# Mutating a nanobody against a bacterial phage-related protein

The target is a phage-related protein from bacteria: MPRARRPLVWISRSKKVFDRFPDEVQVAMGRALVLVQEGAREIPSAKPLAQGILKGLGVVELIEDFDGDTYRTVYTAKIGSVVAILHAFKKKSTSGIATPQHEIRLIRDRYRAAVRLYSDKANRHRR

The starting nanobody, numbered sequentially rather than by an antibody scheme, is: EVQLVESGGGVVQPGGSLRLSCVASRIIDDDSILAWYRQTPGNQRDWLATIIDPVFPDYADSVKGRFTVSRDNAKNTVYLQMNSLRPEDTALYYCRDHAGDYWGQGTLVTVSS

Modelled complex:
């Protein structure tokens, strides 16, 4: 049965990290990701991540607090016809709000890799 | 788990050159995302270069023209060729696998007269 949802693709080790999040976090983020796949205008716990080199890439951060830690899952829906999960990580509650520059660089580089794999041009070769 | 081991650091005079190596425990291929960083005491790790596409590697402005990143997939190795070294290039240099989000242990470069 064909799905009405855009496919969700996990870049690099993002899925393995996400799978280690507490179950409550995975459920909350999973519900948000379904809304993203369906094209919903408002996504719970989502904030744009347009810091520096991520400007204009449609990169979004899902944020869930649980048991004193903050969990983040980073995605974009601007690559081809997929929702690409670029990164997942835990951030200590004492670290402040801003995403560290070395995380921004990793996300940008994974974005480049995802474009090579899942752009509309690359998607035509998948059957 | 992926392990990354940097080597080639040492003491060099200003204007000198060094070649750093990073050997990865997993296969390096066209989908690999390997980067170089450096860190001085009390500061965050600064990004220097990334190689995904060997034709178009990416460099920080501070090292562009002096540093060259390359890879040898047959040896699971990424290199950082550092030319025209300056005292401000003194730092601990790290390799990072952006696909797996792993860091190496670092190799020390000291540029001094």
């Amino acid at each position: 049965m064909p799905r009405a949802r855009r496919p969700l693709v996990w870049i690099s080790r993002s899925k393995k990290v996400f799978d280690r999040f507490p179950d409550e976090v995975q459920v909350a983020m999973g519900r948000a990701l379904v809304l993203v796949q369906e094209g919903a205008r408002e996504i719970p716990s989502a904030k744009p991540l347009a810091q520096g080199i991520l400007k204009g890439l449609g990169v979004v951060e899902l944020i869930e607090d649980f048991d004193g830690d903050t969990y983040r899952t980073v995605y974009t829906a601007k690559i081809g016809s997929v929702v690409a999960i670029l990164h997942a990580f835990k951030k200590k509650s004492t670290s402040g709000i801003a995403t560290p520059q070395h995380e921004i660089r990793l996300i940008r580089d994974r974005y480049r890799a995802a474009v090579r794999l899942y752009s509309d041009k690359a998607n035509r070769h998948r059957r | 788990e992926v392990q990354l081991v940097e080597s080639g650091g040492g003491v060099v005079q200003p204007g000198g050159s060094l070649r750093l190596s990073c050997v990865a425990s997993r296969i390096i291929d066209d989908d690999s995302i390997l980067a170089w960083y450096r860190q001085t005491p009390g500061n965050q790790r600064d990004w220097l270069a990334t190689i995904i596409d060997p034709v178009f590697p990416d460099y920080a402005d501070s090292v562009k023209g002096r540093f060259t990143v390359s890879r040898d997939n047959a040896k699971n190795t990424v290199y950082l060729q550092m030319n025209s070294l300056r005292p401000e290039d003194t730092a601990l240099y790290y390799c990072r696998d952006h696909a797996g989000d792993y860091w190496g242990q670092g190799t020390l470069v000291t540029v001094s007269s």

All structures here come from modelling, and each effect on binding is predicted by scoring them rather than measured.

## 1. What does asparagine in place of Ala99 do?

Predicted affinity is essentially unchanged, so the starting design remains the template, the design being mutated. This CDR3 position hydrogen-bonds to the target's Arg13 and Arg110 through its backbone, and both bonds survive the swap.

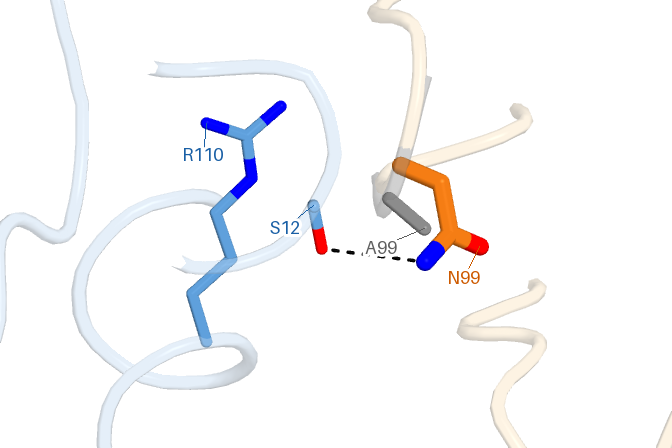
Asparagine in place of Ala99 near the target's Ser12 and Arg110, with the old side chain gray, the new one orange and target residues blue. Throughout, dashed lines are the polar contacts of just the one model drawn; only those that persist from model to model count as bonds in the text.

## 2. How does serine in place of His98 fare?

The variant ranks about level, and the template stays. In CDR3, His98 rests against the target's Arg105 and Leu106 and hydrogen-bonds to Asp109. Serine keeps only the backbone bond to Arg110, and the binder's Tyr102 loses its hydrogen bond to the target's Arg13. The contacts do not explain why this costs so little.

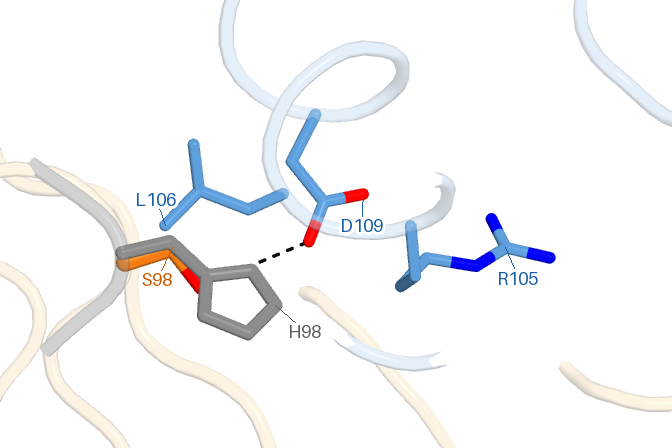
Serine in place of His98, with the target's Arg105, Leu106 and Asp109.

## 3. What about methionine in place of Arg96 and tryptophan in place of Asp101?

This CDR3 pair is computed to be strongly unfavorable, with no reliable binding arrangement. In the template, both residues touch the target's Leu106, and Arg96 hydrogen-bonds to the target's His102 backbone and forms a salt bridge with Glu103. Tryptophan removes an acid near Glu103, but its bulk, or the loss of arginine's charge, may outweigh that relief.

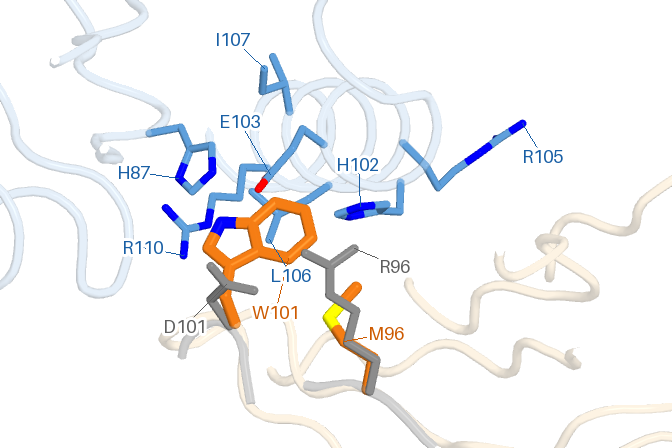
Methionine at 96 and tryptophan at 101, overlaid on the template's pose near the target's His102, Glu103 and Leu106.

## 4. What follows from alanine in place of Ile33 and arginine in place of Gly100?

Predicted affinity is far lower, and the model cannot place the binder with confidence. Ile33 in CDR1 lies against the target's Asp109, Arg110 and Ala113, while Gly100 in CDR3 grazes Arg13 and Arg110. Lost packing and a positive charge beside two arginines are both plausible causes.

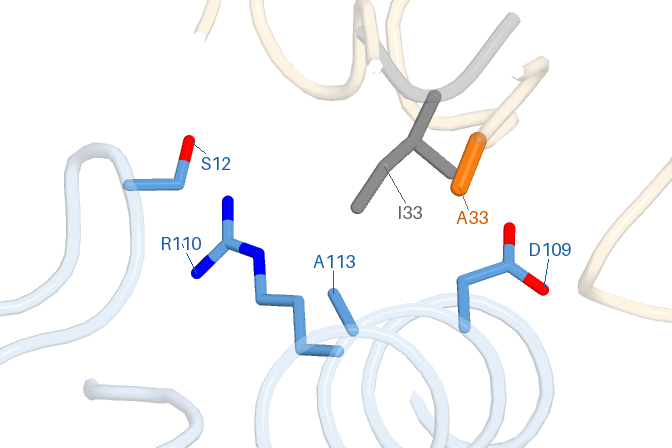
Alanine in place of Ile33, with the target's Asp109, Arg110 and Ala113.

## 5. How do valine in place of Ile52, tryptophan in place of Asp58, lysine in place of Arg96 and phenylalanine in place of Tyr102 combine?

The variant is much inferior by the score, its pose uncertain. In CDR2, Ile52 contacts the target's Asp109 and Arg112, and Asp58 pairs with Arg105. Tryptophan cannot form that salt bridge, phenylalanine lacks the hydroxyl to bond with the target's Arg13, and lysine may not reproduce Arg96's bonds. No single mutation can be blamed.

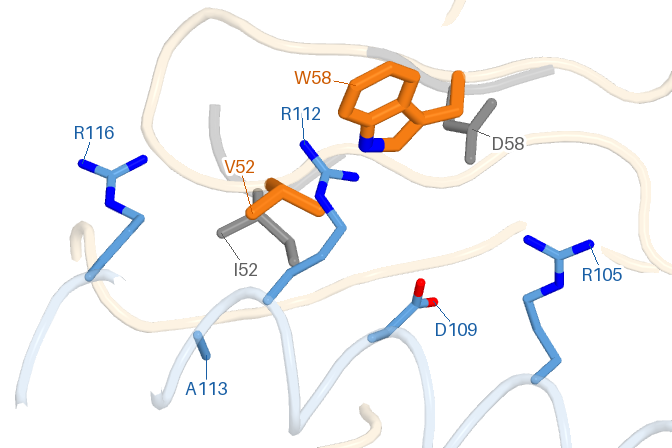
Valine at 52 and tryptophan at 58, overlaid on the template's pose near the target's Arg105, Asp109 and Arg112.

## 6. What happens with asparagine in place of Ala99 and aspartate in place of Gly100?

The pair is predicted to improve binding and becomes the template. Asn99 keeps the backbone bonds, and Asp100 settles against the target's Arg13, while the binder's Tyr102 loses contact with it. Since Asn99 alone was neutral, the gain probably depends on Asp100, whose negative charge should suit the nearby arginines.

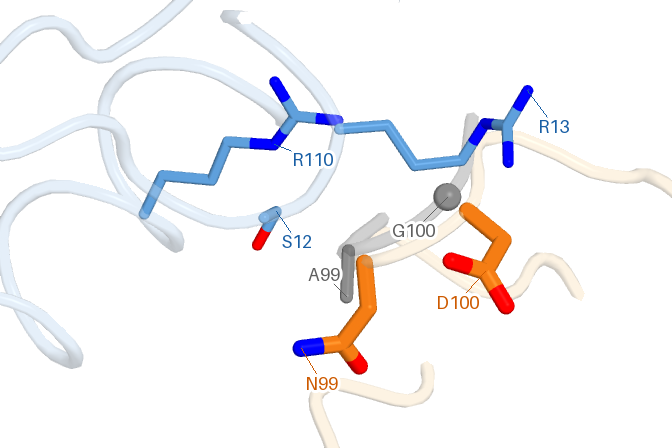
Asparagine at 99 and aspartate at 100, with the target's Ser12, Arg13 and Arg110.

## 7. What does alanine in place of His98 do?

It ranks far worse, and no dependable pose emerges. Alanine gives up histidine's packing on the target's Arg105, Leu106 and Asp109, and its bond to Asp109. Yet serine shed similar contacts harmlessly on the earlier template, so those losses alone are an incomplete explanation.

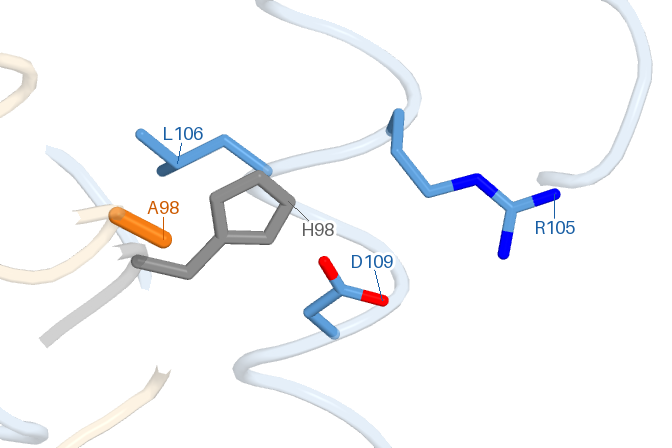
Alanine in place of His98, with the target's Arg105, Leu106 and Asp109.

## 8. How about tyrosine in place of Thr50 and glutamine in place of Asn99?

Together they are predicted to impair binding severely, leaving the complex poorly defined. Thr50 in CDR2 sits against the target's Asp109 and hydrogen-bonds to it, where a large ring may not fit. Glutamine could in principle retain Asn99's backbone bonds, but neither mutation is tested alone.

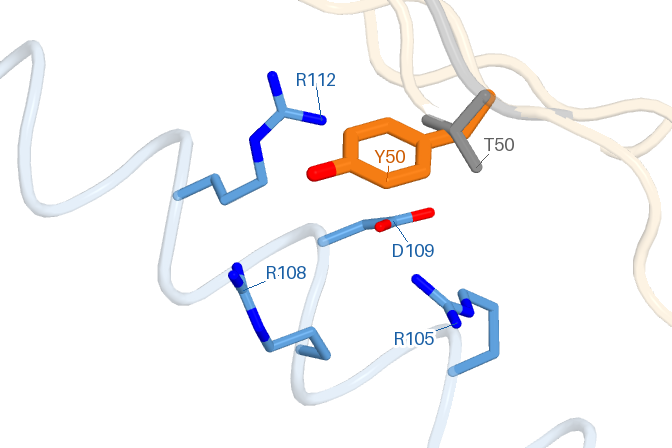
Tyrosine in place of Thr50, overlaid on the template's pose near the target's Arg105, Asp109 and Arg112.

## 9. What comes of isoleucine in place of Asp31, leucine in place of Ile52, glycine in place of Asp53 and leucine in place of Phe56?

Predicted affinity is higher, and all four enter the template. In CDR1, position 31 trades a salt bridge with the target's Arg116 for light contact with Leu117. In CDR2, Leu52 lies against the target's Arg112 and Ala113 rather than Asp109 and Arg112, Gly53 drops a marginal contact with Arg116, and Leu56 retains the backbone bond to Arg112. The binder's Trp103 leaves the target's His102. Nonpolar side chains may suit this end of the helix, though the credit belongs to the group.

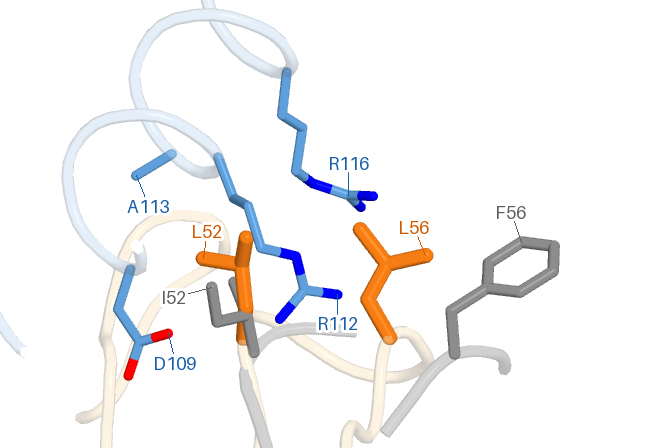
Leucines in place of Ile52 and Phe56, with the target's Asp109, Arg112, Ala113 and Arg116.

## 10. What about tyrosine in place of Ile33, isoleucine in place of Thr50, isoleucine in place of Val55 and valine in place of Leu56?

This set is computed to be highly unfavorable and yields no trustworthy pose. Isoleucine cannot make Thr50's hydrogen bond to the target's Asp109, and tyrosine may crowd the helix where Ile33 fits. Val55 only brushes the target's Arg116 and Leu56 bonds through its backbone, making them less obvious suspects.

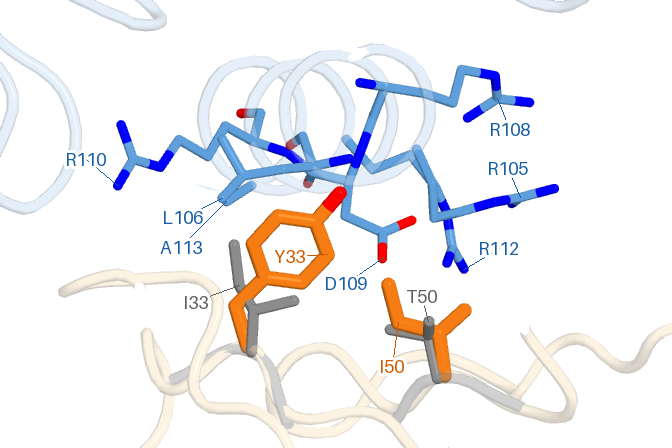
Tyrosine at 33 and isoleucine at 50, overlaid on the template's pose near the target's Asp109, Arg110 and Ala113.

## 11. How do tyrosine in place of His98 and serine in place of Asn99 fare?

The variant ranks much worse, with its placement unresolved. Tyrosine may be too large for histidine's niche among the target's Arg105, Leu106 and Asp109. In this template Asn99 also hydrogen-bonds to the target's Ser12, which the shorter serine might not reach.

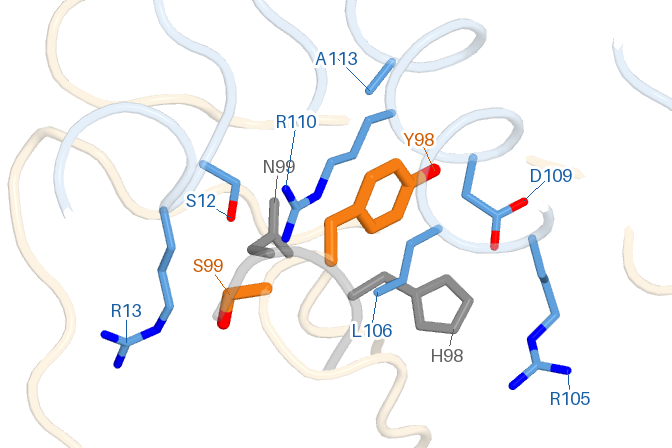
Tyrosine at 98 and serine at 99, with the target's Ser12, Arg105, Leu106 and Asp109.

## 12. What happens with glutamate in place of Val55 and tyrosine in place of Arg96?

Predicted affinity is far lower, and the model settles on no convincing complex. Glutamate should be compatible with the target's nearby Arg116. Suspicion therefore leans toward losing Arg96's bond to the target's His102 backbone and its contact with Leu106, although that mutation is not isolated.

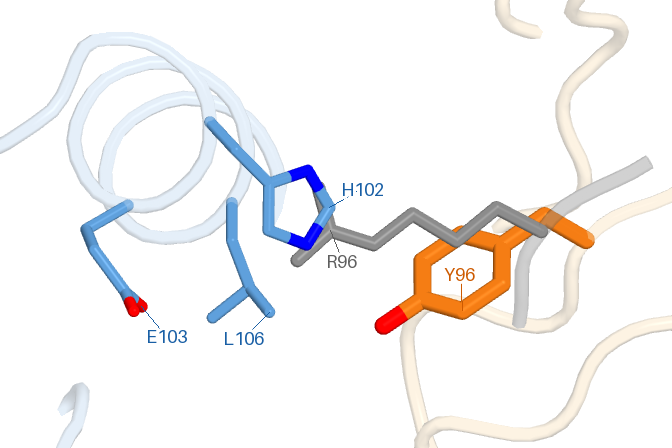
Tyrosine in place of Arg96, with the target's His102, Glu103 and Leu106.

## 13. What about leucine in place of Thr50, aspartate in place of Leu52, serine in place of Leu56 and glycine in place of Arg96?

The combination is far inferior by the score, and its binding mode is unclear. It removes Thr50's hydroxyl beside the target's Asp109, puts a charge where Leu52 covers Arg112 and Ala113, and deletes the side chain that reaches His102. Any of these could matter, as could the change at 56.

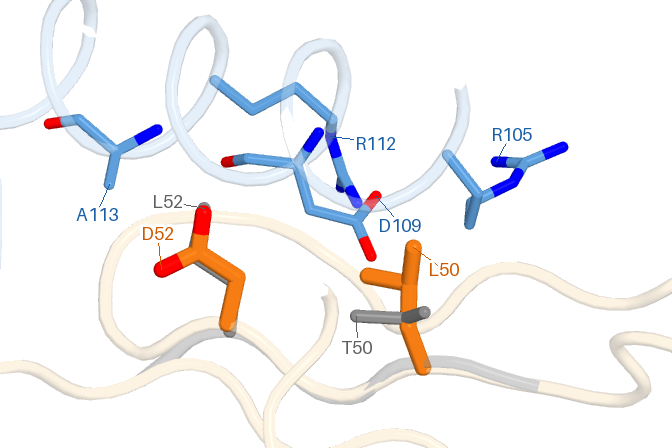
Leucine at 50 and aspartate at 52, overlaid on the template's pose near the target's Asp109, Arg112 and Ala113.

## 14. What does serine in place of His98 do on the current template?

The score hardly moves, and histidine stays. Serine again keeps only the backbone bond to the target's Arg110, while the binder's Trp103 regains contact with the target's His102. Position 98 may accept a small polar residue even without histidine's contacts.

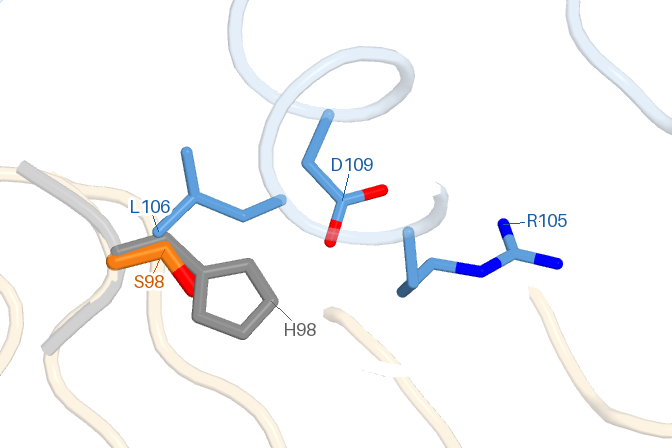
Serine in place of His98, with the target's Arg105, Leu106 and Asp109.

## 15. How do valines in place of Leu56 and His98 fare?

They are predicted to impair binding, and the nanobody adopts a different pose. The backbone at 56 now bonds to the target's Lys78 instead of Arg112. Val98 touches the target's Ile53 and makes a backbone bond to Arg108, abandoning histidine's partners. A nonpolar residue at 98 may suit the original site poorly, but Val56 could also contribute.

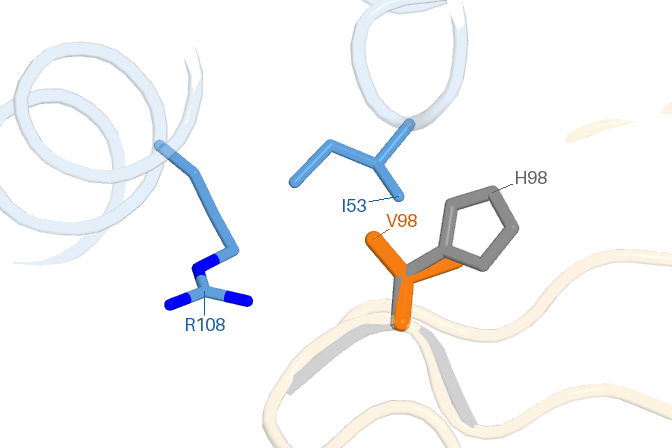
Valine in place of His98 near the target's Ile53 and Arg108, with the template overlaid on the variant's pose.

## 16. What does phenylalanine in place of Ile28 do?

It is computed to be favorable and is carried forward. Neither residue at this CDR1 position makes lasting contact with the target, but the binder's Leu52 gains contact with the target's Arg116. The effect is presumably indirect, perhaps through loop shape.

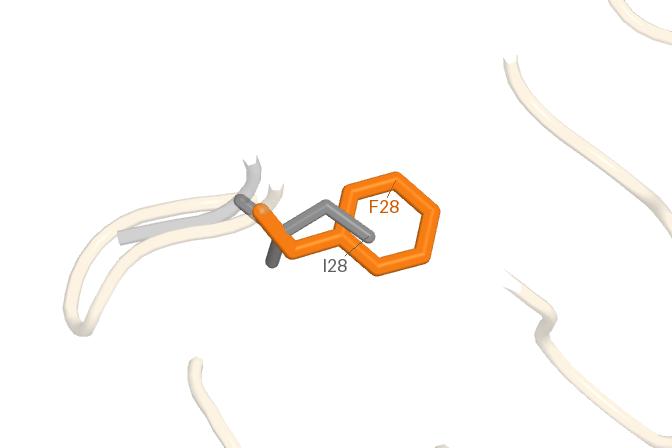
Phenylalanine in place of Ile28, with no target residue close enough to draw.

## What this target wants from a binder

The best design combines variants 6, 9 and 16, has a confidently modelled interface and ranks far better than the start: EVQLVESGGGVVQPGGSLRLSCVASRIFDDISILAWYRQTPGNQRDWLATILGPVLPDYADSVKGRFTVSRDNAKNTVYLQMNSLRPEDTALYYCRDHNDDYWGQGTLVTVSS

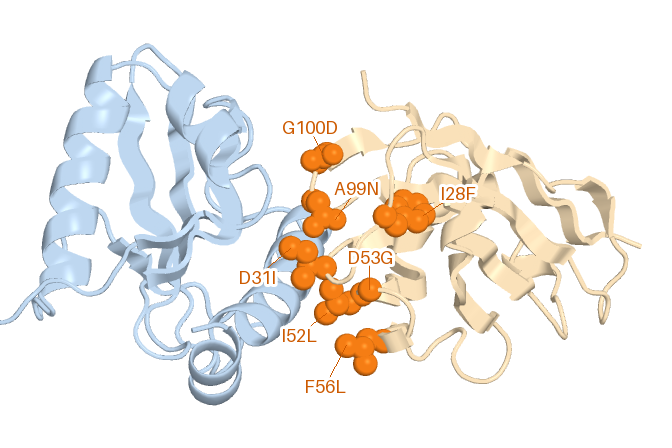
The final complex, with the target pale blue, the binder pale orange and side chains that differ from the start as orange spheres.

The predictions favor a binder that follows the target's helix from His102 to Leu117. At one end, the binder's Arg96 bonds to His102 and Glu103, Asp58 pairs with Arg105, and framework residues Tyr37 and Trp47 lie against His102 and Arg105. In the middle, the binder's Thr50 and His98 hydrogen-bond to Asp109, with Ile33 packed alongside. At the far end, aliphatic side chains at binder positions 31, 52 and 56 cover Arg112, Ala113, Arg116 and Leu117, with Gly53 and Phe28 outside the interface.

In CDR3, the predictions favor Asn99 with Asp100 beside the target's Ser12 and Arg13 loop, and histidine or serine at 98. They argue against alanine at 98 and, only in combinations, against valine or tyrosine there, arginine at 100, and replacing Ile33, Thr50, Asp58 or Arg96.